The starting design is a nanobody whose three CDR loops, helped by its framework, rest against a nucleotidyltransferase domain-containing protein from a Clostridiales bacterium. All complexes described here are modeled, and the binding outcomes are predictions drawn from them, not measurements.

Target: MMQCSCAKLLLEGGTCMPTVEAIRDAVNSLKSAYALRKVDIFGSYAEGRATPQSDLDLLVEFEKTGVSLIRLNALKYALEDALGLPVDIVHAPLPADSMIRPEKVVRVL

Starting nanobody: EVQLVESGGGLVQAGGSLGLSCSASGLTDSIFIMGWYRQAPGKQREFVARISSGGIAFYADTVKGRFTISRDNAKNTVYLQMNSLKPEDTAVYYCSSRTRSREEYWGQGTLVTVSS

In silico complex, binder last:
């Protein structure tokens, strides 16, 4: 039996953690309902160092500005239900002077 | 007040099996994630396994294939079936839970001792 190693290969669709493709599928299924324009994975998942304890970090840009906190939480919960792990949403685009500079992102929408 | 109570700890021989359970009571919000952590003497607490309310489970590499996490949402109870136990599995096992609003709760722990 092949032992799942989440640090080994997301490309093989391991069962320890959601794959990038699973994340992409979940995000795309919510595109219309939440008016998503762009979604990037960043943090540990983008850098290939995610563990089963890691939260999923997403940069999310919406088609329109002024998205309510209720709507943001609804999106977070929908993604958590689809993927089975905690999700943190950062509203993009980041300010030009942001001290948060993801070194690597993976586009999923 | 939310309380998490573990049970099932004890002494078992290497190669044996043991089942742990943890029940949550006093809930004011739905629990999204329930899980297990462990701490061996002189070591930092480490992740063992977790399971979402939808039944999606994740495991530490050191226990994968030997341990199985499951949960009963109606009883707000999480279980950890531990098979093929090794002396290095000896630890205090802690139940944890996390609500959708990110409130975290911890049990007091149950000792598992695996003799060689």
């Amino acid at each position: 039996m092949m032992q799942c190693s989440c640090a080994k290969l997301l490309l093989e669709g391991g069962t320890c953690m959601p794959t990038v493709e699973a994340i992409r599928d979940a995000v795309n299924s919510l595109k219309s309902a939440y008016a998503l324009r762009k979604v990037d994975i960043f943090g540990s998942y983008a850098e290939g160092r995610a563990t089963p304890q890691s939260d999923l970090d997403l940069l999310v840009e919406f088609e329109k500005t002024g998205v309510s906190l209720i709507r943001l939480n609804a999106l977070k919960y929908a993604l958590e239900d689809a993927l089975g792990l905690p999700v943190d949403i950062v509203h993009a685009p980041l300010p030009a002077d942001s001290m948060i500079r993801p070194e690597k992102v993976v586009r999923v929408l | 007040e939310v309380q998490l109570v573990e049970s099932g700890g004890g002494l078992v021989q290497a190669g044996g099996s043991l089942g742990l359970s943890c029940s949550a009571s006093g809930l004011t919000d739905s629990i999204f994630i329930m899980g297990w952590y462990r701490q061996a003497p002189g070591k930092q607490r480490e992740f063992v396994a977790r399971i979402s309310s939808g039944g999606i489970a994740f495991y530490a590499d050191t226990v994968k294939g030997r341990f199985t996490i499951s949960r009963d949402n109606a009883k707000n109870t999480v279980y950890l079936q531990m098979n093929s136990l090794k002396p290095e599995d000896t630890a205090v096992y802690y139940c944890s839970s996390r609500t959708r609003s990110r409130e975290e709760y911890w049990g007091q722990g149950t000792l598992v001792t695996v003799s060689s």

Residues are numbered sequentially along each chain, not by an antibody scheme. The binder's Phe32, Ile33, Ser52 and Ile56 gather around the target's Gly84–Pro86 loop, while its Phe58 lies against target Cys16–Pro18. In CDR3, Arg98, Arg100 and Arg102 pair with acidic target side chains. Each variant is made from the template, the best design so far.

What do Ile33Phe and Ala57Ile do, given that Ile33 rests on target Pro86 and Ala57 grazes target Thr15 and Cys16?

Result: The pair is predicted to be strongly deleterious. No reliable binding pose emerges, so the new contacts are unknown, although either larger side chain could crowd the interface.

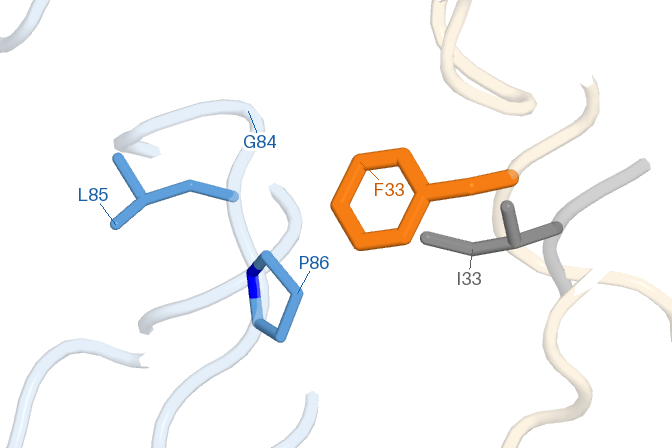
Ile33Phe is shown near target Gly84, Leu85 and Pro86, with the old side chain gray, the new one orange and target residues blue. In every panel, a dashed line is a polar contact in that particular model; the discussion ignores those that don't recur across predictions.

How do Ile33Leu and Arg100Tyr fare? Ile33 contacts target Pro86, while Arg100 leans on target Tyr77 and forms salt bridges with Glu80 and Asp81.

Result: A weaker binder is expected, and its placement is uncertain. Tyrosine lacks the charge for those salt bridges, which may contribute.

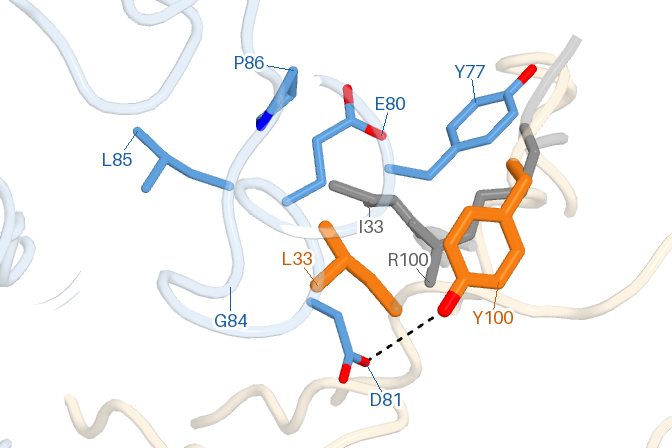
Arg100Tyr and Ile33Leu appear with target Tyr77, Glu80, Asp81 and Pro86.

What follows from Phe32Val and Tyr59Asn, where Phe32 lies against target Glu80 and Leu85 and Tyr59 just reaches target Pro52?

Result: This variant is expected to be a much weaker binder. It has no dependable pose, and valine may be too short to cover the surface under the ring.

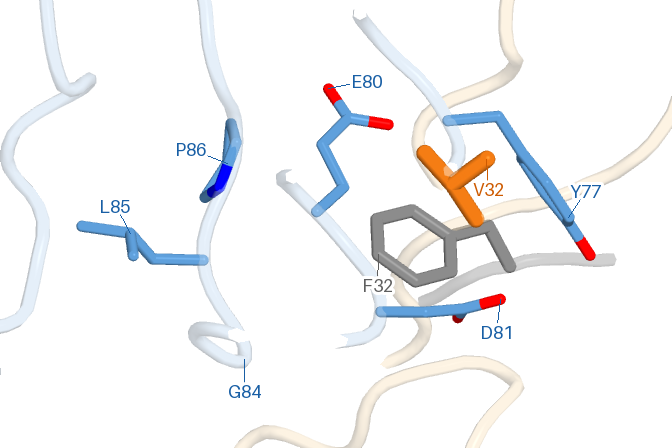
Phe32Val is drawn beside target Glu80 and Leu85.

Arg50 hydrogen-bonds to the backbone of target Pro52, and Arg98 pairs with target Asp55 and touches Pro86. What about Arg50Gly with Arg98Leu?

Result: The predicted effect is strongly deleterious. The model cannot place this binder with confidence, but neither replacement can form the original side chain's polar bond, a plausible cost.

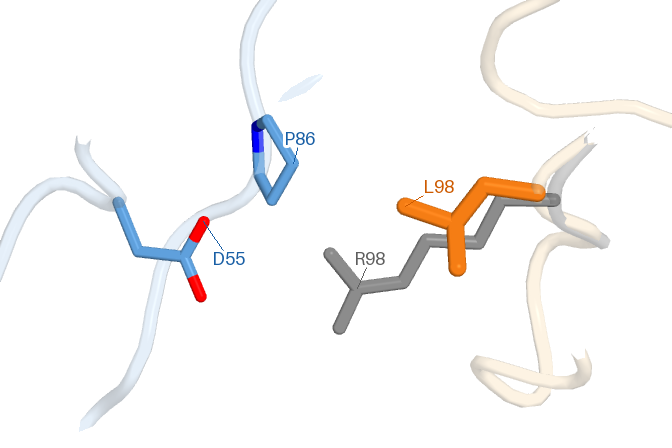
Arg98Leu is overlaid on the template's pose near target Asp55 and Pro86.

What if Ile56Phe and Phe58Ile swap two CDR2 side chains? Ile56 sits on target Gly84, and Phe58 on target Cys16, Met17, Pro18 and Pro52.

Result: The swap is predicted to be deleterious. Its geometry is unresolved, but a ring at position 56 apparently does not substitute for one at 58.

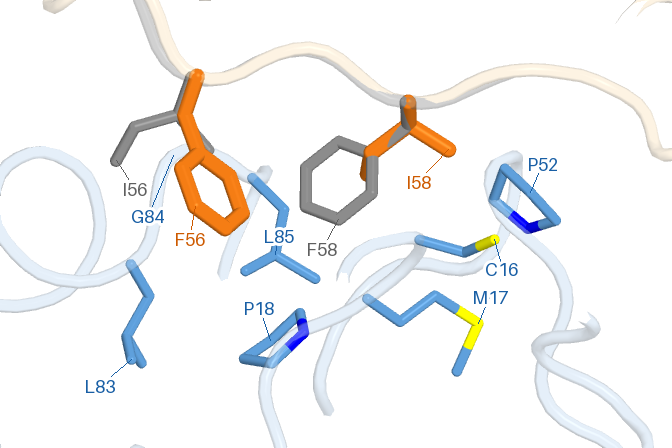
Phe58Ile and Ile56Phe are overlaid on the template's pose beside target Cys16–Pro18 and Gly84.

How does Phe58Ile combine with Arg100Lys, changing the ring on target Cys16–Pro18 and the arginine paired with target Glu80 and Asp81?

Result: Much weaker binding is expected, with no trustworthy pose. Lysine keeps the charge, so the cost may lie in losing the ring, arginine's broad hydrogen-bonding group, or both.

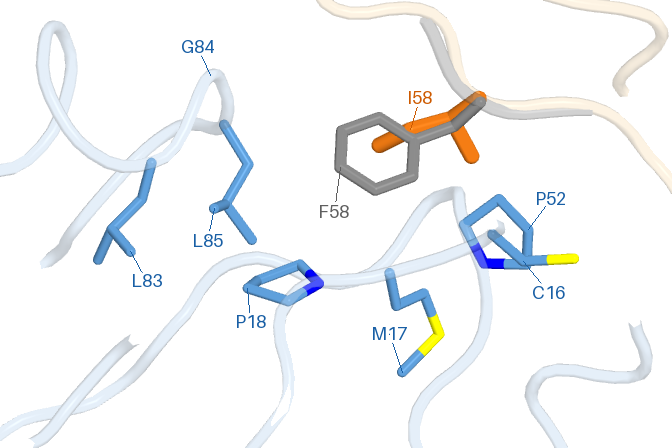
Phe58Ile is set onto the template's pose near target Cys16–Pro18 and Pro52.

What happens with Arg50His and Gly54Ser? Arg50 bonds to the backbone of target Pro52, whereas Gly54 has no consistent partner.

Result: The pair is predicted to be beneficial, and this variant becomes the template. His50 only brushes target Pro52, but the binder's Ser54 rests against target Asp81 and hydrogen-bonds to its backbone. Phe32 also gains contact with target Gly84, and Ile56 with target Leu83. The added hydroxyl and closer fit may outweigh the lost bond, although neither mutation is tested alone.

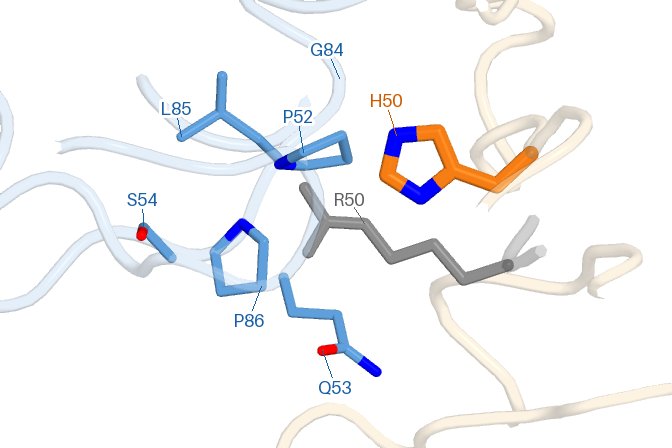
Arg50His is shown with target Pro52, Gln53 and Gly84–Pro86.

In this template, Phe32 covers target Glu80 and Gly84–Pro86, while Tyr59 lies on target Gly13 and Gly14 and shares backbone hydrogen bonds with Thr15 and Cys16. How do Phe32Ile and Tyr59Asn perform?

Result: They are predicted to be strongly deleterious, leaving the pose undetermined. Losing the Phe32 ring may matter, but both variants that remove it also carry Tyr59Asn.

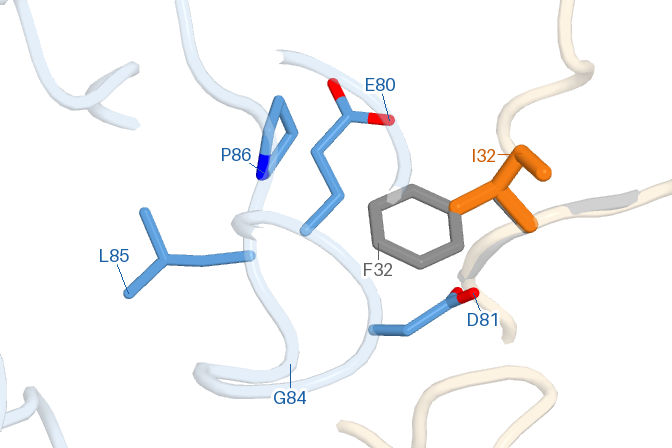
Phe32Ile is overlaid on the template's pose beside target Glu80 and Gly84–Pro86.

What comes of Ser52His with Phe58Ile, when both original residues touch target Gly84 and Phe58 also covers target Cys16–Pro18?

Result: The variant is expected to bind much more weakly and cannot be reliably positioned. Besides the loss of the phenyl ring, histidine may be too bulky where serine meets the target backbone.

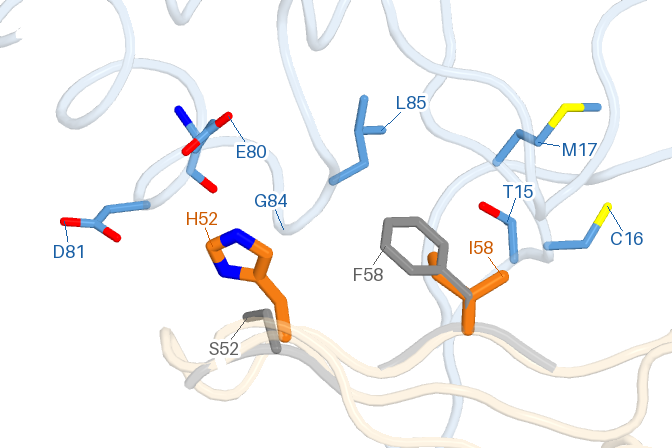
Phe58Ile and Ser52His are set onto the template's pose near target Cys16, Met17 and Gly84.

Ile33 now lightly touches target Gly84 and Leu85, and Arg102 forms salt bridges with target Asp55 and Asp88, close to the positive Lys76. What do Ile33Arg and Arg102Asn bring?

Result: A strongly deleterious effect is predicted, without a clear pose. Any relief from repulsion is probably outweighed by the lost salt bridges or by a long, charged residue beside the target loop.

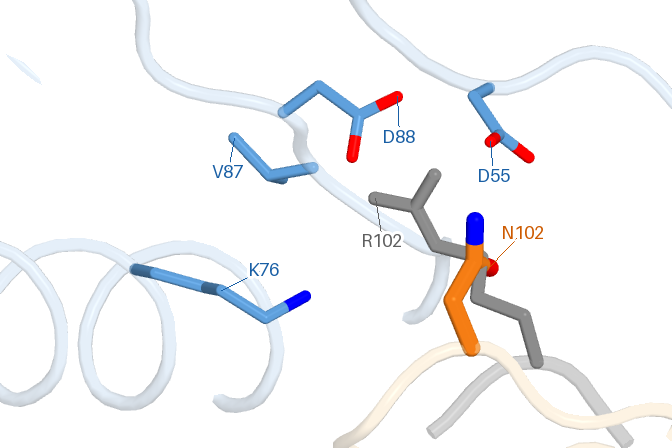
Arg102Asn appears among target Asp55, Lys76, Val87 and Asp88.

How does the binder respond to Ser54His and Phe58Gln, replacing its serine on target Asp81 and its ring on target Cys16–Pro18 and Gly84?

Result: It is expected to be a much weaker binder. The new contacts are uncertain, but histidine may not fit serine's place, and polar glutamine seems poorly suited to a largely nonpolar patch.

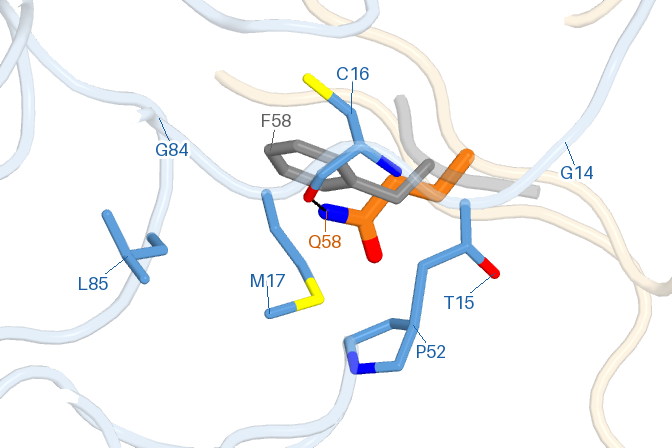
Phe58Gln is drawn with target Cys16, Met17 and Gly84.

What about Ile33Phe with Ala57Thr? Both original contacts are slight, Ile33 with target Gly84 and Leu85, and Ala57 with target Gly14.

Result: This combination is predicted to be strongly deleterious, with no settled pose. Both variants enlarging these two residues fare poorly, suggesting that light contact need not mean spare room.

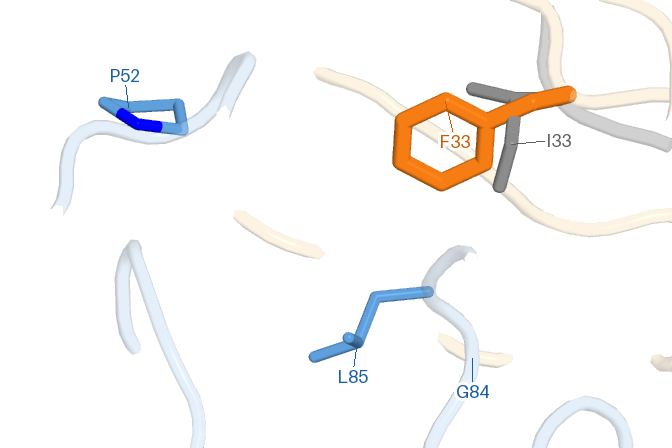
Ile33Phe is overlaid on the template's pose near target Pro52, Gly84 and Leu85.

The binder's Ser54 bonds to target Asp81, and its Ile56 rests on target Leu83 and Gly84. What is the effect of Ser54Tyr and Ile56Trp?

Result: Far weaker binding is expected. No convincing pose is found, perhaps because large aromatic groups cannot fit so near the end of the target helix.

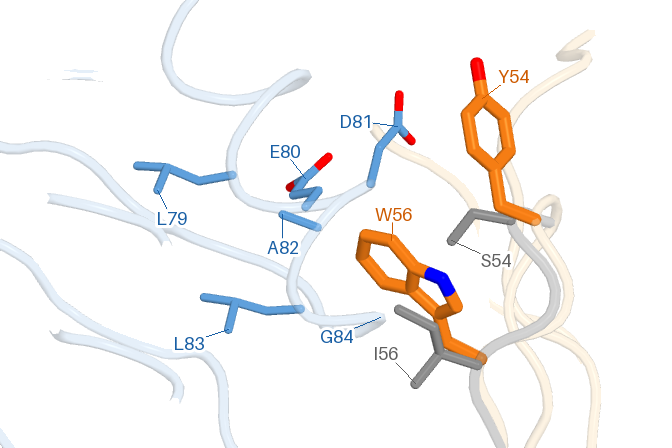
Ile56Trp and Ser54Tyr are set onto the template's pose along target Leu79–Gly84.

What do Tyr59Lys and Arg98Lys do? Tyr59 touches target Gly13 and Gly14 and makes backbone bonds with Thr15 and Cys16, while Arg98 pairs with target Asp55 and contacts Pro86.

Result: A stronger binder is expected, and both mutations join the template. Lys59 retains the contact with target Gly14 and the backbone bond to Thr15, and Lys98 keeps the salt bridge. Elsewhere, Asp61 gains a hydrogen bond to the backbone of target Ser5, the Arg100 backbone bonds to target Lys76, and Arg102 settles against target Asp55. Since the mutated residues themselves lose contacts, the benefit may come from these adjustments.

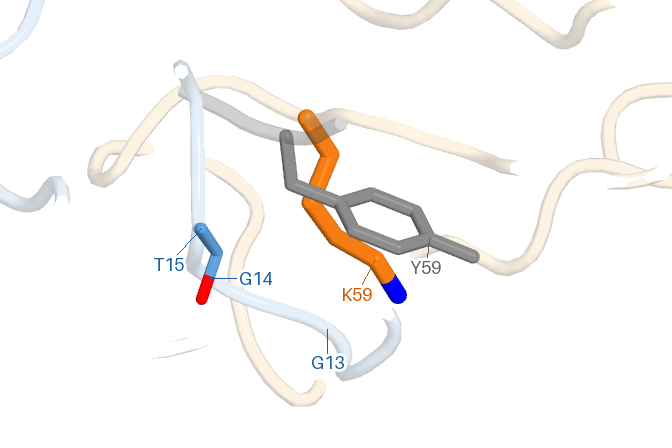
Tyr59Lys is shown beside target Gly13, Gly14 and Thr15.

How do Ser52Lys and Ala57Leu fare, with Ser52 lying on target Gly84 and Ala57 skimming target Thr15?

Result: The pair is predicted to be strongly deleterious, and its placement is unclear. Crowding is a plausible reason, consistent with every other enlargement tried at either position.

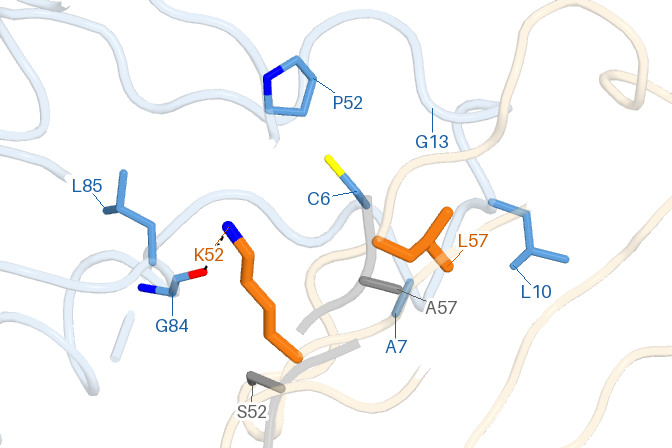
Ser52Lys and Ala57Leu appear with target Leu10, Gly13 and Gly84.

Phe58 now spans target Thr15–Pro18 and Gly84, while Arg100 engages target Lys76, Tyr77, Glu80 and Asp81. What follows from Phe58Ile and Arg100Val?

Result: The expectation is a much weaker binder, with no reliable pose. The shorter, branched residues probably sacrifice both broad packing and charge pairing.

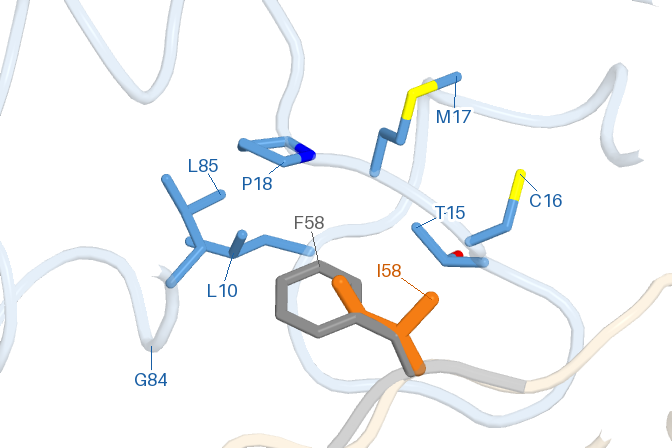
Phe58Ile is overlaid on the template's pose beside target Thr15–Pro18 and Gly84.

What happens with Ile56Val and Phe58Tyr, where Ile56 contacts target Leu83 and Gly84 and Phe58 covers target Thr15–Pro18 and Gly84?

Result: The mutations are predicted to be beneficial and are carried forward. Val56 keeps isoleucine's partners. Tyr58 no longer touches target Thr15 but holds the rest, reaches target Leu83 and Leu85, and hydrogen-bonds to the Leu83 backbone. Ile33 gains packing against target Leu85, while Asp61 loses its bond to target Ser5. Adding a hydroxyl while retaining the ring plausibly helps, though valine may contribute too.

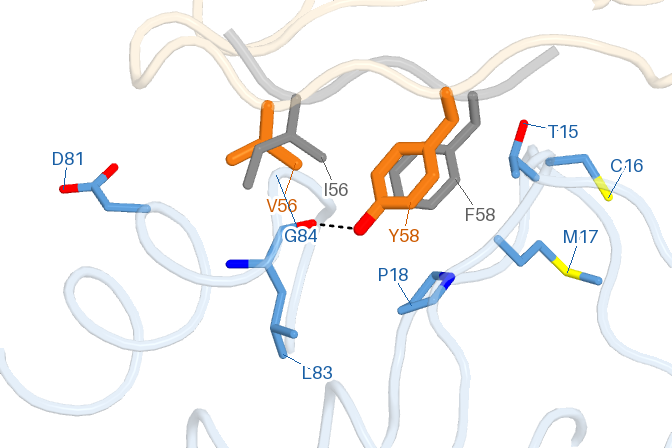
Phe58Tyr and Ile56Val are drawn with target Cys16–Pro18, Leu83 and Gly84.

The best design overall carries Arg50His, Gly54Ser, Ile56Val, Phe58Tyr, Tyr59Lys and Arg98Lys. Its interface is confidently modeled, and it is expected to be a much stronger binder than the starting nanobody.

Final nanobody: EVQLVESGGGLVQAGGSLGLSCSASGLTDSIFIMGWYRQAPGKQREFVAHISSSGVAYKADTVKGRFTISRDNAKNTVYLQMNSLKPEDTAVYYCSSKTRSREEYWGQGTLVTVSS

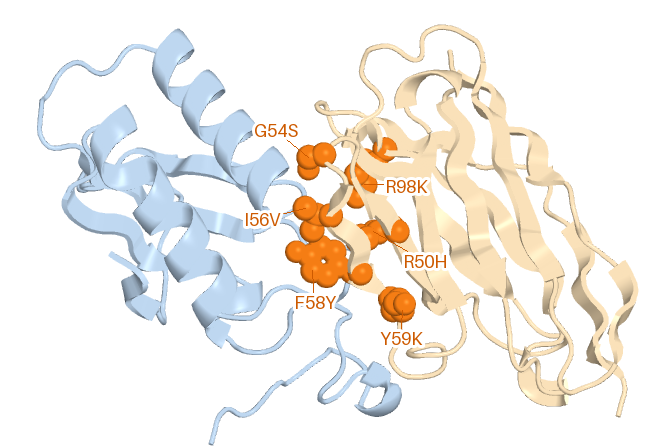
The whole final complex is shown with the target pale blue, the binder pale orange and side chains that differ from the start as orange spheres.

What does this target want from a binder? Because the mutations come in pairs, preferences at single positions remain inferences. The predictions favor an aromatic residue at binder position 58, with tyrosine linking target Cys16–Pro18 to Leu83–Leu85. Around the target's Gly84 loop, they favor retaining the binder's hydrophobic Phe32 and Ile33, small residues at 52 and 57, a compact aliphatic residue at 56, and serine at 54 to bond with the backbone of target Asp81.

They also favor positive charge in CDR3. In the final model, Arg100 pairs with target Glu80 and Asp81, and Arg102 with target Asp55, Glu80 and Asp88. Lysine is accepted at binder position 98 and histidine at 50, though neither is among the final contacts. Lys59 holds target Thr15 through its backbone, while framework Tyr37 bonds to target Gln53 and Asp61 to target Gly14 and Thr15. The predictions disfavor adding bulk at binder positions 33, 52, 56 and 57, going much larger than serine at 54, removing the rings at 32 and 58, and neutralizing the CDR3 charges.